# Side-chain edits in a minibinder for an archaeal PRC-barrel protein

The target is a PRC-barrel domain-containing protein from Archaea, or possibly one domain of it.

Target sequence: MKTKNMIGLKVITLDAQNLGEIDGVHADINTWKITDLDVKLNREAIKEMGLKKPKLGALIVCIPITYVKRFGDVITLNHTQEDIKNLKESTTTQNNKTSSDS

Starting binder, 94 residues: GPEDEARGLKPGQVRVQQSKEKGGLLIYVGLNVKGKLRIESMLLTKAQLAEVDREAEKRVAPVKAQLARMNAILAFAPKQPDFRKRLDAILALQ

Co-folded model of the target and the binder:
């Protein structure tokens, strides 16, 4: 894999936890500038966060690009694994009301 | 299917992800049409990625190569004629 590919790059938290790898990239439709990164959580991260492993597919957390401290051989974040857990839980459970309207 | 692979996409978002089946990159665009999410997609092929890479190589390779390449992909994709036409058609429905 060439080092210029963002997708597949490992993600390391501020507290040095291996979160997983980049699974996708989000941008704003008006500016086409990057806004968020999808991180596919590895098994250790899912276990440590106490999250439910899905029956099918992978568990993805979508983090704002502002969480990235550094791009390099890996991506390092300026947030801890606990911050990522809190982000995932708040976007999964408490914010479903807009999808239920449809 | 494409809709299953675009899970969690919101209106006003673009998503880039790896194509497992065909190689290359899948570009998804989420649009709000009458309060409903509509998703358009394209496959950015290996040949198109090679074109992106040739343009990036004309410039000095900066420290953040991964970021620069993704920005080049995001600049290239909305200019592709078929995709541009489909995006414009849906945007006109707003």

The site on the target combines a strand running from Asp23 to Asp28, nearby hydrophobic residues (Met6, Leu9, Ile29, Trp32, Ile34, Phe71) and polar ones such as Lys4, Asn5 and Asp38. The binder pairs its first strand with that strand and adds contacts from its second strand and third helix.

All structures and binding effects here, however plausible, are computed rather than measured. Each step edits the parent, meaning the best design so far.

## The paired strands and their surroundings

The first step, Leu31Tyr, replaces a second-strand leucine that rests against target Ile29. Set against the parent, the variant is predicted to be a roughly equivalent binder. Tyrosine keeps the contact, so either side chain appears to serve, although binder Val14 loses touch with target Ile29, and binder Gln66 with target Asn5.

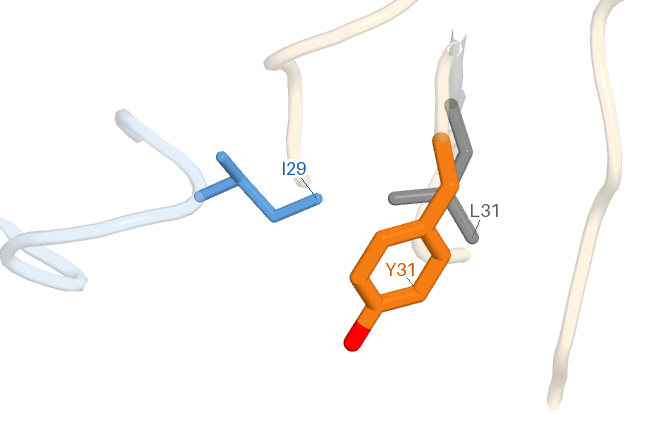
Leu31Tyr beside target Ile29, with the old side chain gray, the new one orange and the target blue. Dashes in these pictures mark polar contacts in a single prediction; the text goes by what most predictions agree on, which may be fewer bonds.

Val14Phe alters a first-strand valine that shares a backbone hydrogen bond with target Ala27 and nestles among Ala27, Ile29 and Trp32. With this edit, the binder's hold is expected to loosen. No reliable pose emerges, but the ring may be too large for that space.

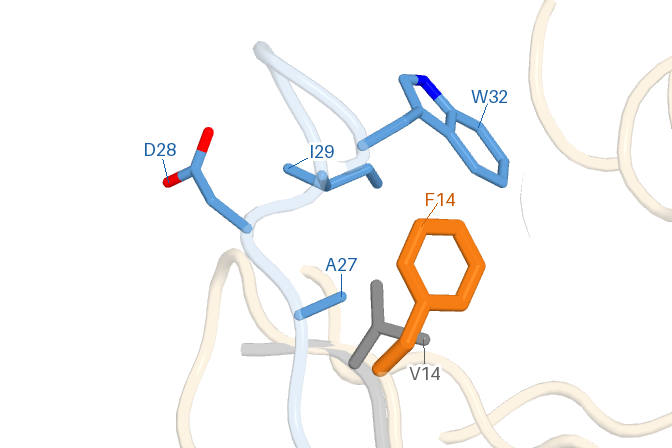
Val14Phe among target Ala27, Asp28, Ile29 and Trp32.

Val16Gln changes a valine on the same strand whose backbone pairs with target Val25. Modeling suggests that the edit loosens binding. The new contacts are uncertain. Glutamine could make the same backbone bond, so the cost may lie in losing valine's hydrophobicity and preference for strands.

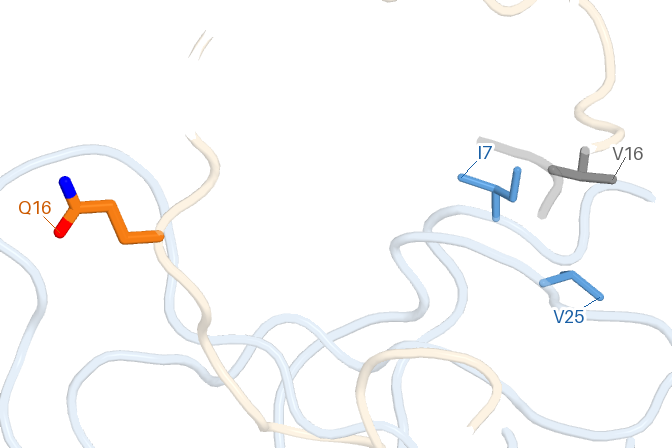
Val16Gln, laid onto the parent's pose, near target Ile7 and Val25.

Arg69Lys swaps a third-helix arginine that lies against target Lys4 and hydrogen-bonds to Asn5. The variant is predicted to bind about as well as the parent. Lysine's placement is unresolved, but arginine's guanidinium group seems dispensable.

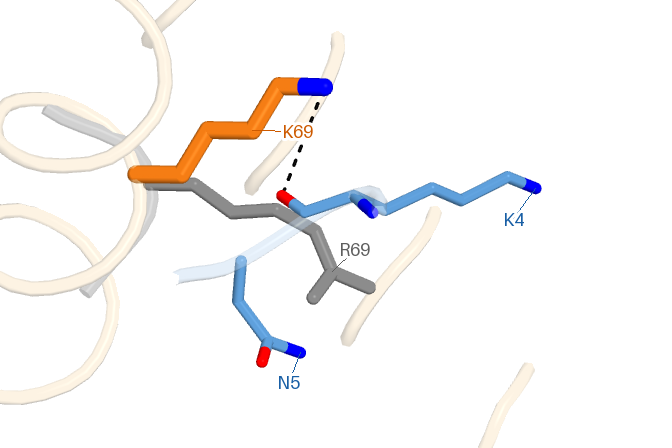
Arg69Lys beside target Lys4 and Asn5.

Leu9Ile edits a binder loop residue with no lasting target contact. With isoleucine present, the predicted hold stays much the same. The pose is uncertain, though little effect is reasonable for a conservative exchange outside the main contacts.

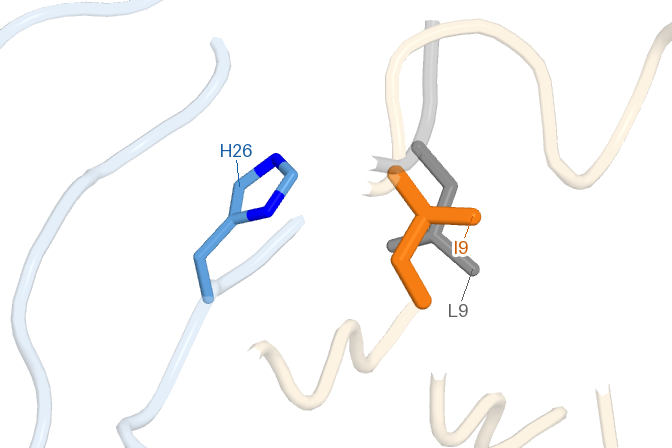
Binder edit Leu9Ile with target His26.

Val14Trp puts the largest aromatic side chain where valine meets target Ala27, Ile29 and Trp32. Computed binding is weaker than the parent's. The complex cannot be modeled with confidence, but as with phenylalanine, crowding could disturb the strand pairing.

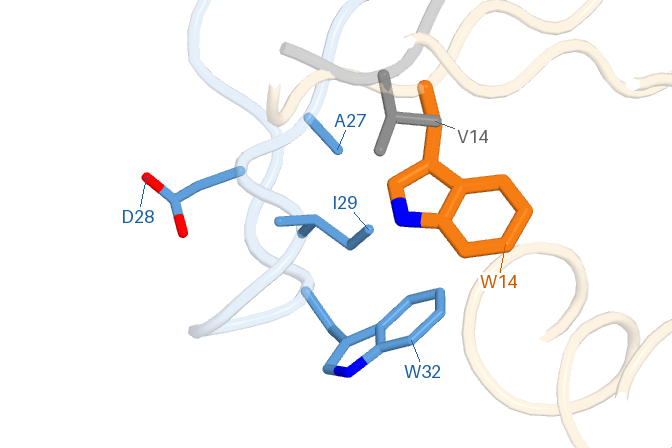
Val14Trp among target Ala27, Asp28, Ile29 and Trp32.

Val14His and Met70Trp together replace that same valine and a third-helix methionine touching target Met6, Val25 and Ile34. The variant is a weaker predicted binder than the parent. Neither ring is reliably placed. Both may fit poorly where aliphatic side chains sat, and their effects cannot be separated.

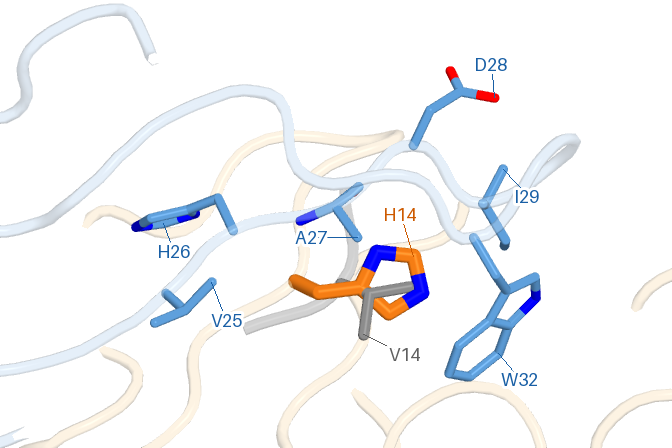
Val14His, laid onto the parent's pose, with target Val25 through Ile29 and Trp32.

Gln17Val and Gln18Met replace first-strand glutamines that graze target Ile7 and Asp23, with the former also brushing Gly24. With both edits, the hold is expected to stay about level. The new geometry is unclear, but extra hydrophobicity at this fringe seems to offer little.

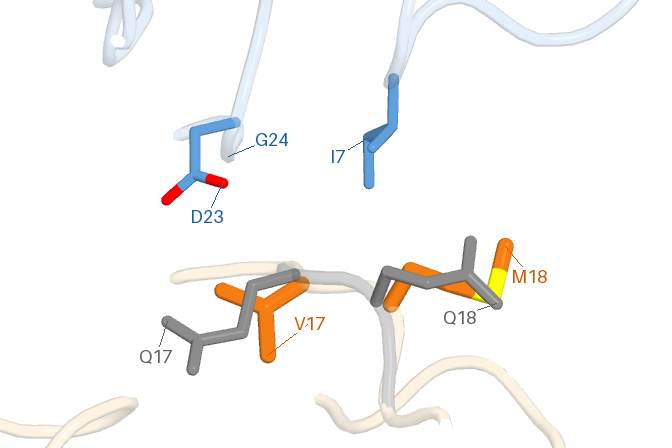
Gln17Val and Gln18Met near target Ile7, Asp23 and Gly24.

Gly12Tyr adds a side chain where the first strand makes a backbone hydrogen bond with target Ile29. The modeled complex suggests essentially unchanged binding. Tyrosine retains the bond and also leans on Ile29, which implies that the backbone matters more here than the side chain.

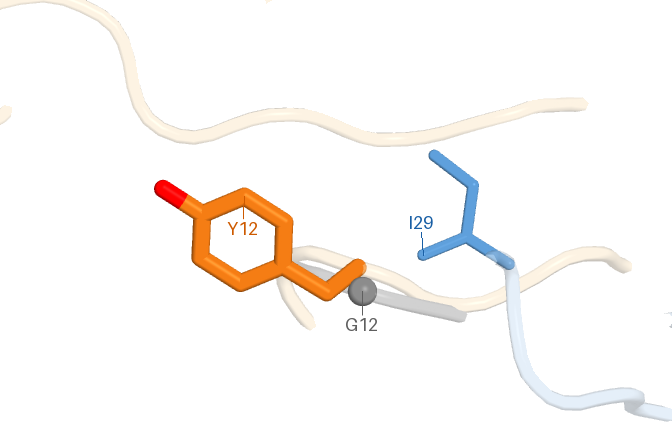
Gly12Tyr beside target Ile29.

## The helices and the surface around target Trp32

Arg69Met removes the charge from the binder residue that contacts target Lys4 and Asn5. The variant is predicted to be about equivalent to the parent. Its contacts are undetermined, but taken with the lysine result, this suggests that neither the charge nor the hydrogen bond is essential.

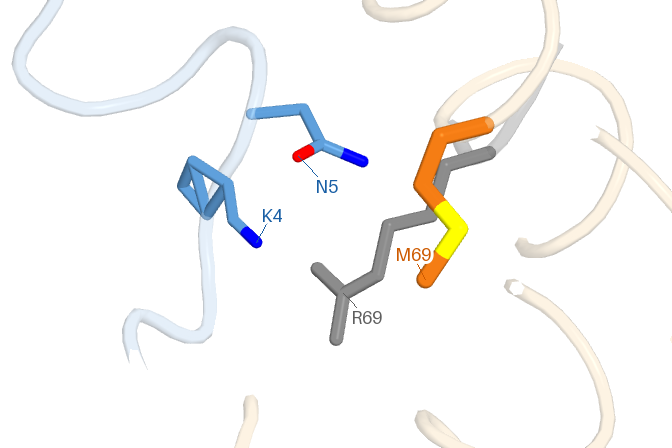
Arg69Met beside target Lys4 and Asn5.

Glu57Ala and Ala77Ser alter a second-helix glutamate that skims target Lys4 and a third-helix alanine that skims target Trp32. Provided both are present, the hold is predicted to tighten, and this variant becomes the parent. Binder Ala57 has no persistent target contact, and Ser77 still only brushes Trp32. The contacts do not explain the gain, and neither edit can be credited alone.

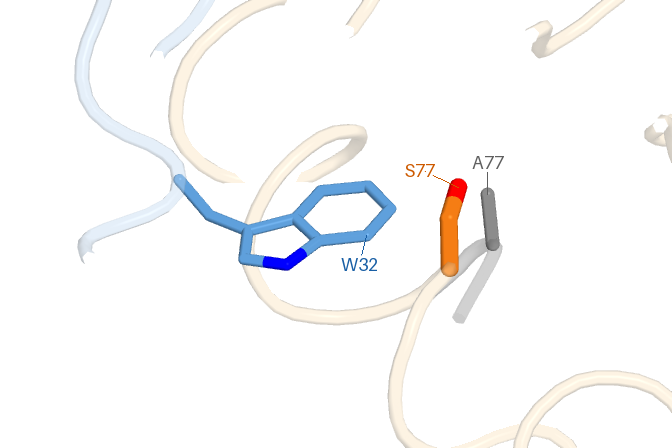
Ala77Ser beside target Trp32.

Gly1Thr, at a binder terminus with no regular target contact, is combined with Val14Trp, at the valine facing target Ala27, Ile29 and Trp32. Modeling suggests much looser binding than in the new parent and yields no dependable pose. Tryptophan's bulk is the likely cause, given its earlier result alone, though the larger loss could reflect Gly1Thr or the changed parent.

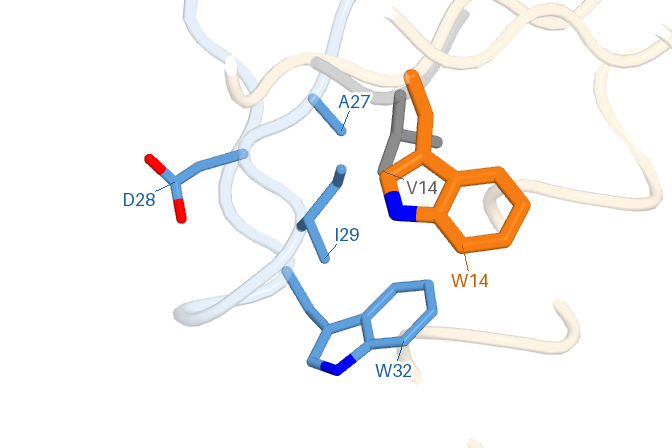
Val14Trp with target Ala27, Asp28, Ile29 and Trp32.

Met70Leu replaces the methionine lying across target Met6, Val25 and Ile34. Against the parent, the variant is a weaker predicted binder. Its structure is uncertain, but shorter, branched leucine may follow this surface less well than flexible methionine. Hydrophobicity alone appears insufficient.

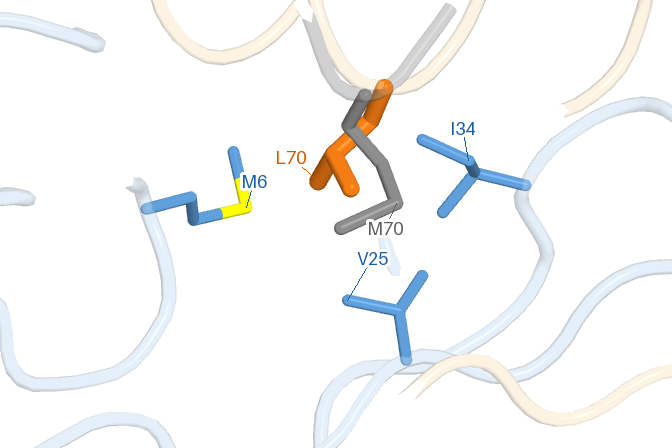
Met70Leu among target Met6, Val25 and Ile34.

Ile27Thr edits a second-strand isoleucine that sits against target Trp32. With threonine present, the hold is expected to loosen. No trustworthy pose shows why, but a smaller, more polar side chain would probably cover the indole ring less well and might also weaken the binder's core.

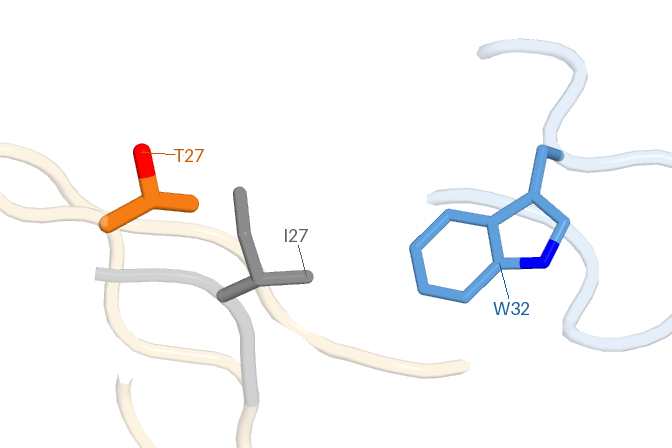
Ile27Thr beside target Trp32.

Leu74Arg changes a third-helix leucine in contact with target Ala27, Trp32 and Ile34. Modeling suggests that binding loosens greatly. Arginine cannot be placed with confidence. A likely reason for the loss is the cost of burying a long, charged side chain on a nonpolar patch.

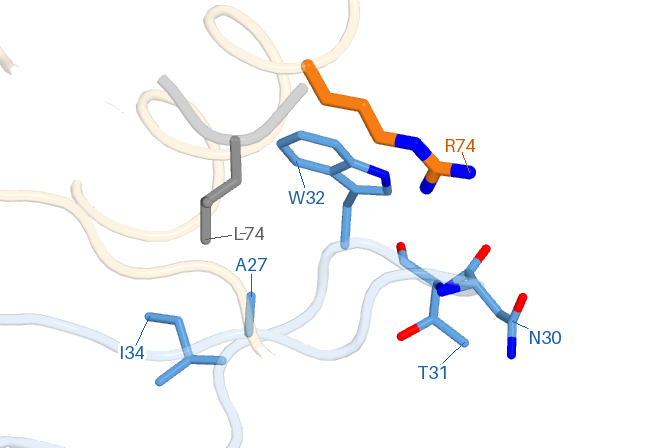
Leu74Arg, laid onto the parent's pose, with target Ala27, Asn30, Thr31, Trp32 and Ile34.

## The polar strand face and the target's N-terminal loop

Arg15Asn and Gly30Asn come together. The first-strand arginine lies on target His26 and forms a salt bridge with Asp38, while the second-strand glycine just reaches target Ile29. The variant is predicted to roughly match the parent. Binder Asn15 stays against His26 and hydrogen-bonds to target His26, Asp38 and the Val25 backbone, whereas binder Asn30 makes no consistent contact. The new bonds may offset the lost salt bridge.

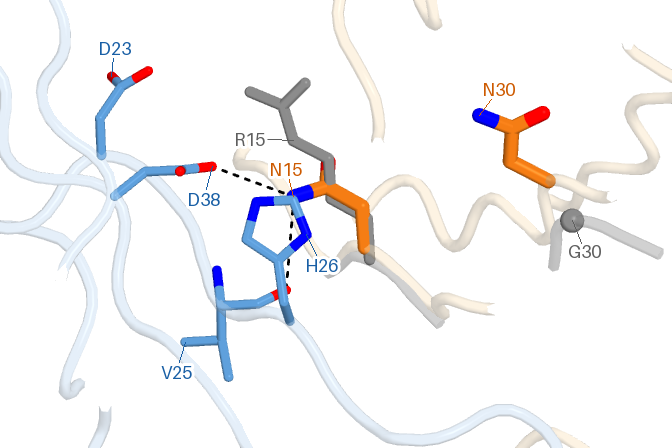
Arg15Asn and Gly30Asn with target Asp23, Val25, His26 and Asp38.

Gln66Pro edits the start of the third helix, where the parent's glutamine touches target Lys4, Asn5, Met6 and Leu9. With proline present, the predicted hold tightens greatly, and the edit is carried forward. Proline keeps these contacts except the one with Asn5. Its rigid ring is well suited to a helix's first turn, so it may steady the backbone while offering a nonpolar face to target Met6 and Leu9.

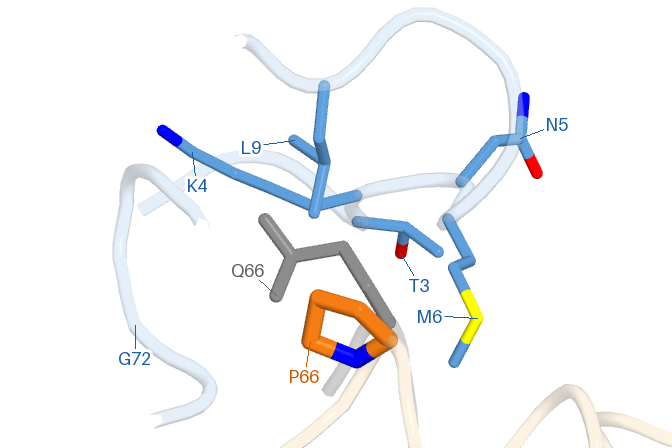
Gln66Pro with target Thr3 through Met6, Leu9 and Gly72.

Ala65Gly changes the adjoining binder loop residue, which has no sustained target contact. The modeled complex suggests tighter binding than in the proline-bearing parent, and the edit is kept. Glycine only grazes target Lys4, which hardly explains the gain. Its backbone freedom may ease the turn into the helix.

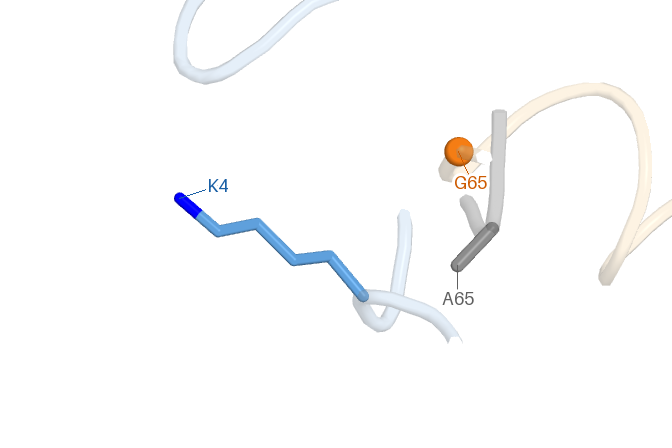
Ala65Gly beside target Lys4.

## The interface as a whole

The best design carries Glu57Ala, Ala65Gly, Gln66Pro and Ala77Ser, and is predicted to bind far better than the starting binder.

Final sequence: GPEDEARGLKPGQVRVQQSKEKGGLLIYVGLNVKGKLRIESMLLTKAQLAEVDREAAKRVAPVKGPLARMNAILAFSPKQPDFRKRLDAILALQ

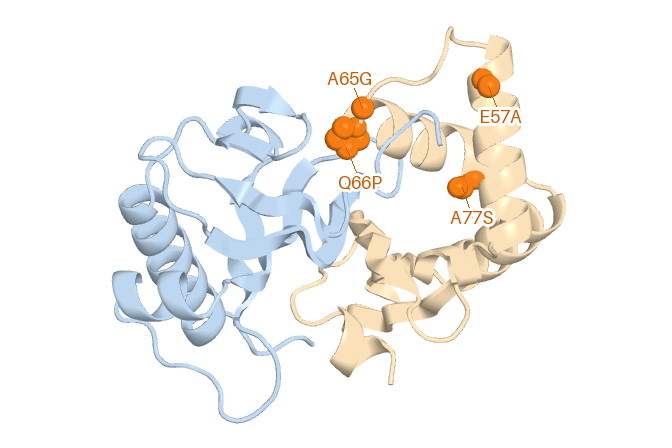
The final complex, with the target pale blue, the binder pale orange and side chains that differ from the start as orange spheres.

In this confidently modeled interface, binder Gly12, Val14 and Val16 pair through their backbones with target Ile29, Ala27 and Val25, respectively. Binder Leu67 covers target Met6 and Phe71. Binder Pro78, Phe83 and Leu87 gather around target Trp32, while binder Val29 and Leu91 meet target Ile29.

The predictions favor a paired strand backed by closely fitted hydrophobic side chains. On the binder, that means compact valines at 14 and 16, flexible methionine at 70 and leucine at 74. Isoleucine is preferred to threonine at 27, although it is not among the final design's main contacts. The predictions also favor glycine followed by proline at the entry to the third helix, and Ala57 with Ser77 as a pair. Positions 12, 31 and 69 tolerate the alternatives tried, and position 15 appears to accept either arginine or asparagine facing target His26 and Asp38. The changes to avoid, by these predictions, are rings at 14, polar replacements at 16 and 27, leucine at 70 and, especially, a charged side chain such as arginine at 74.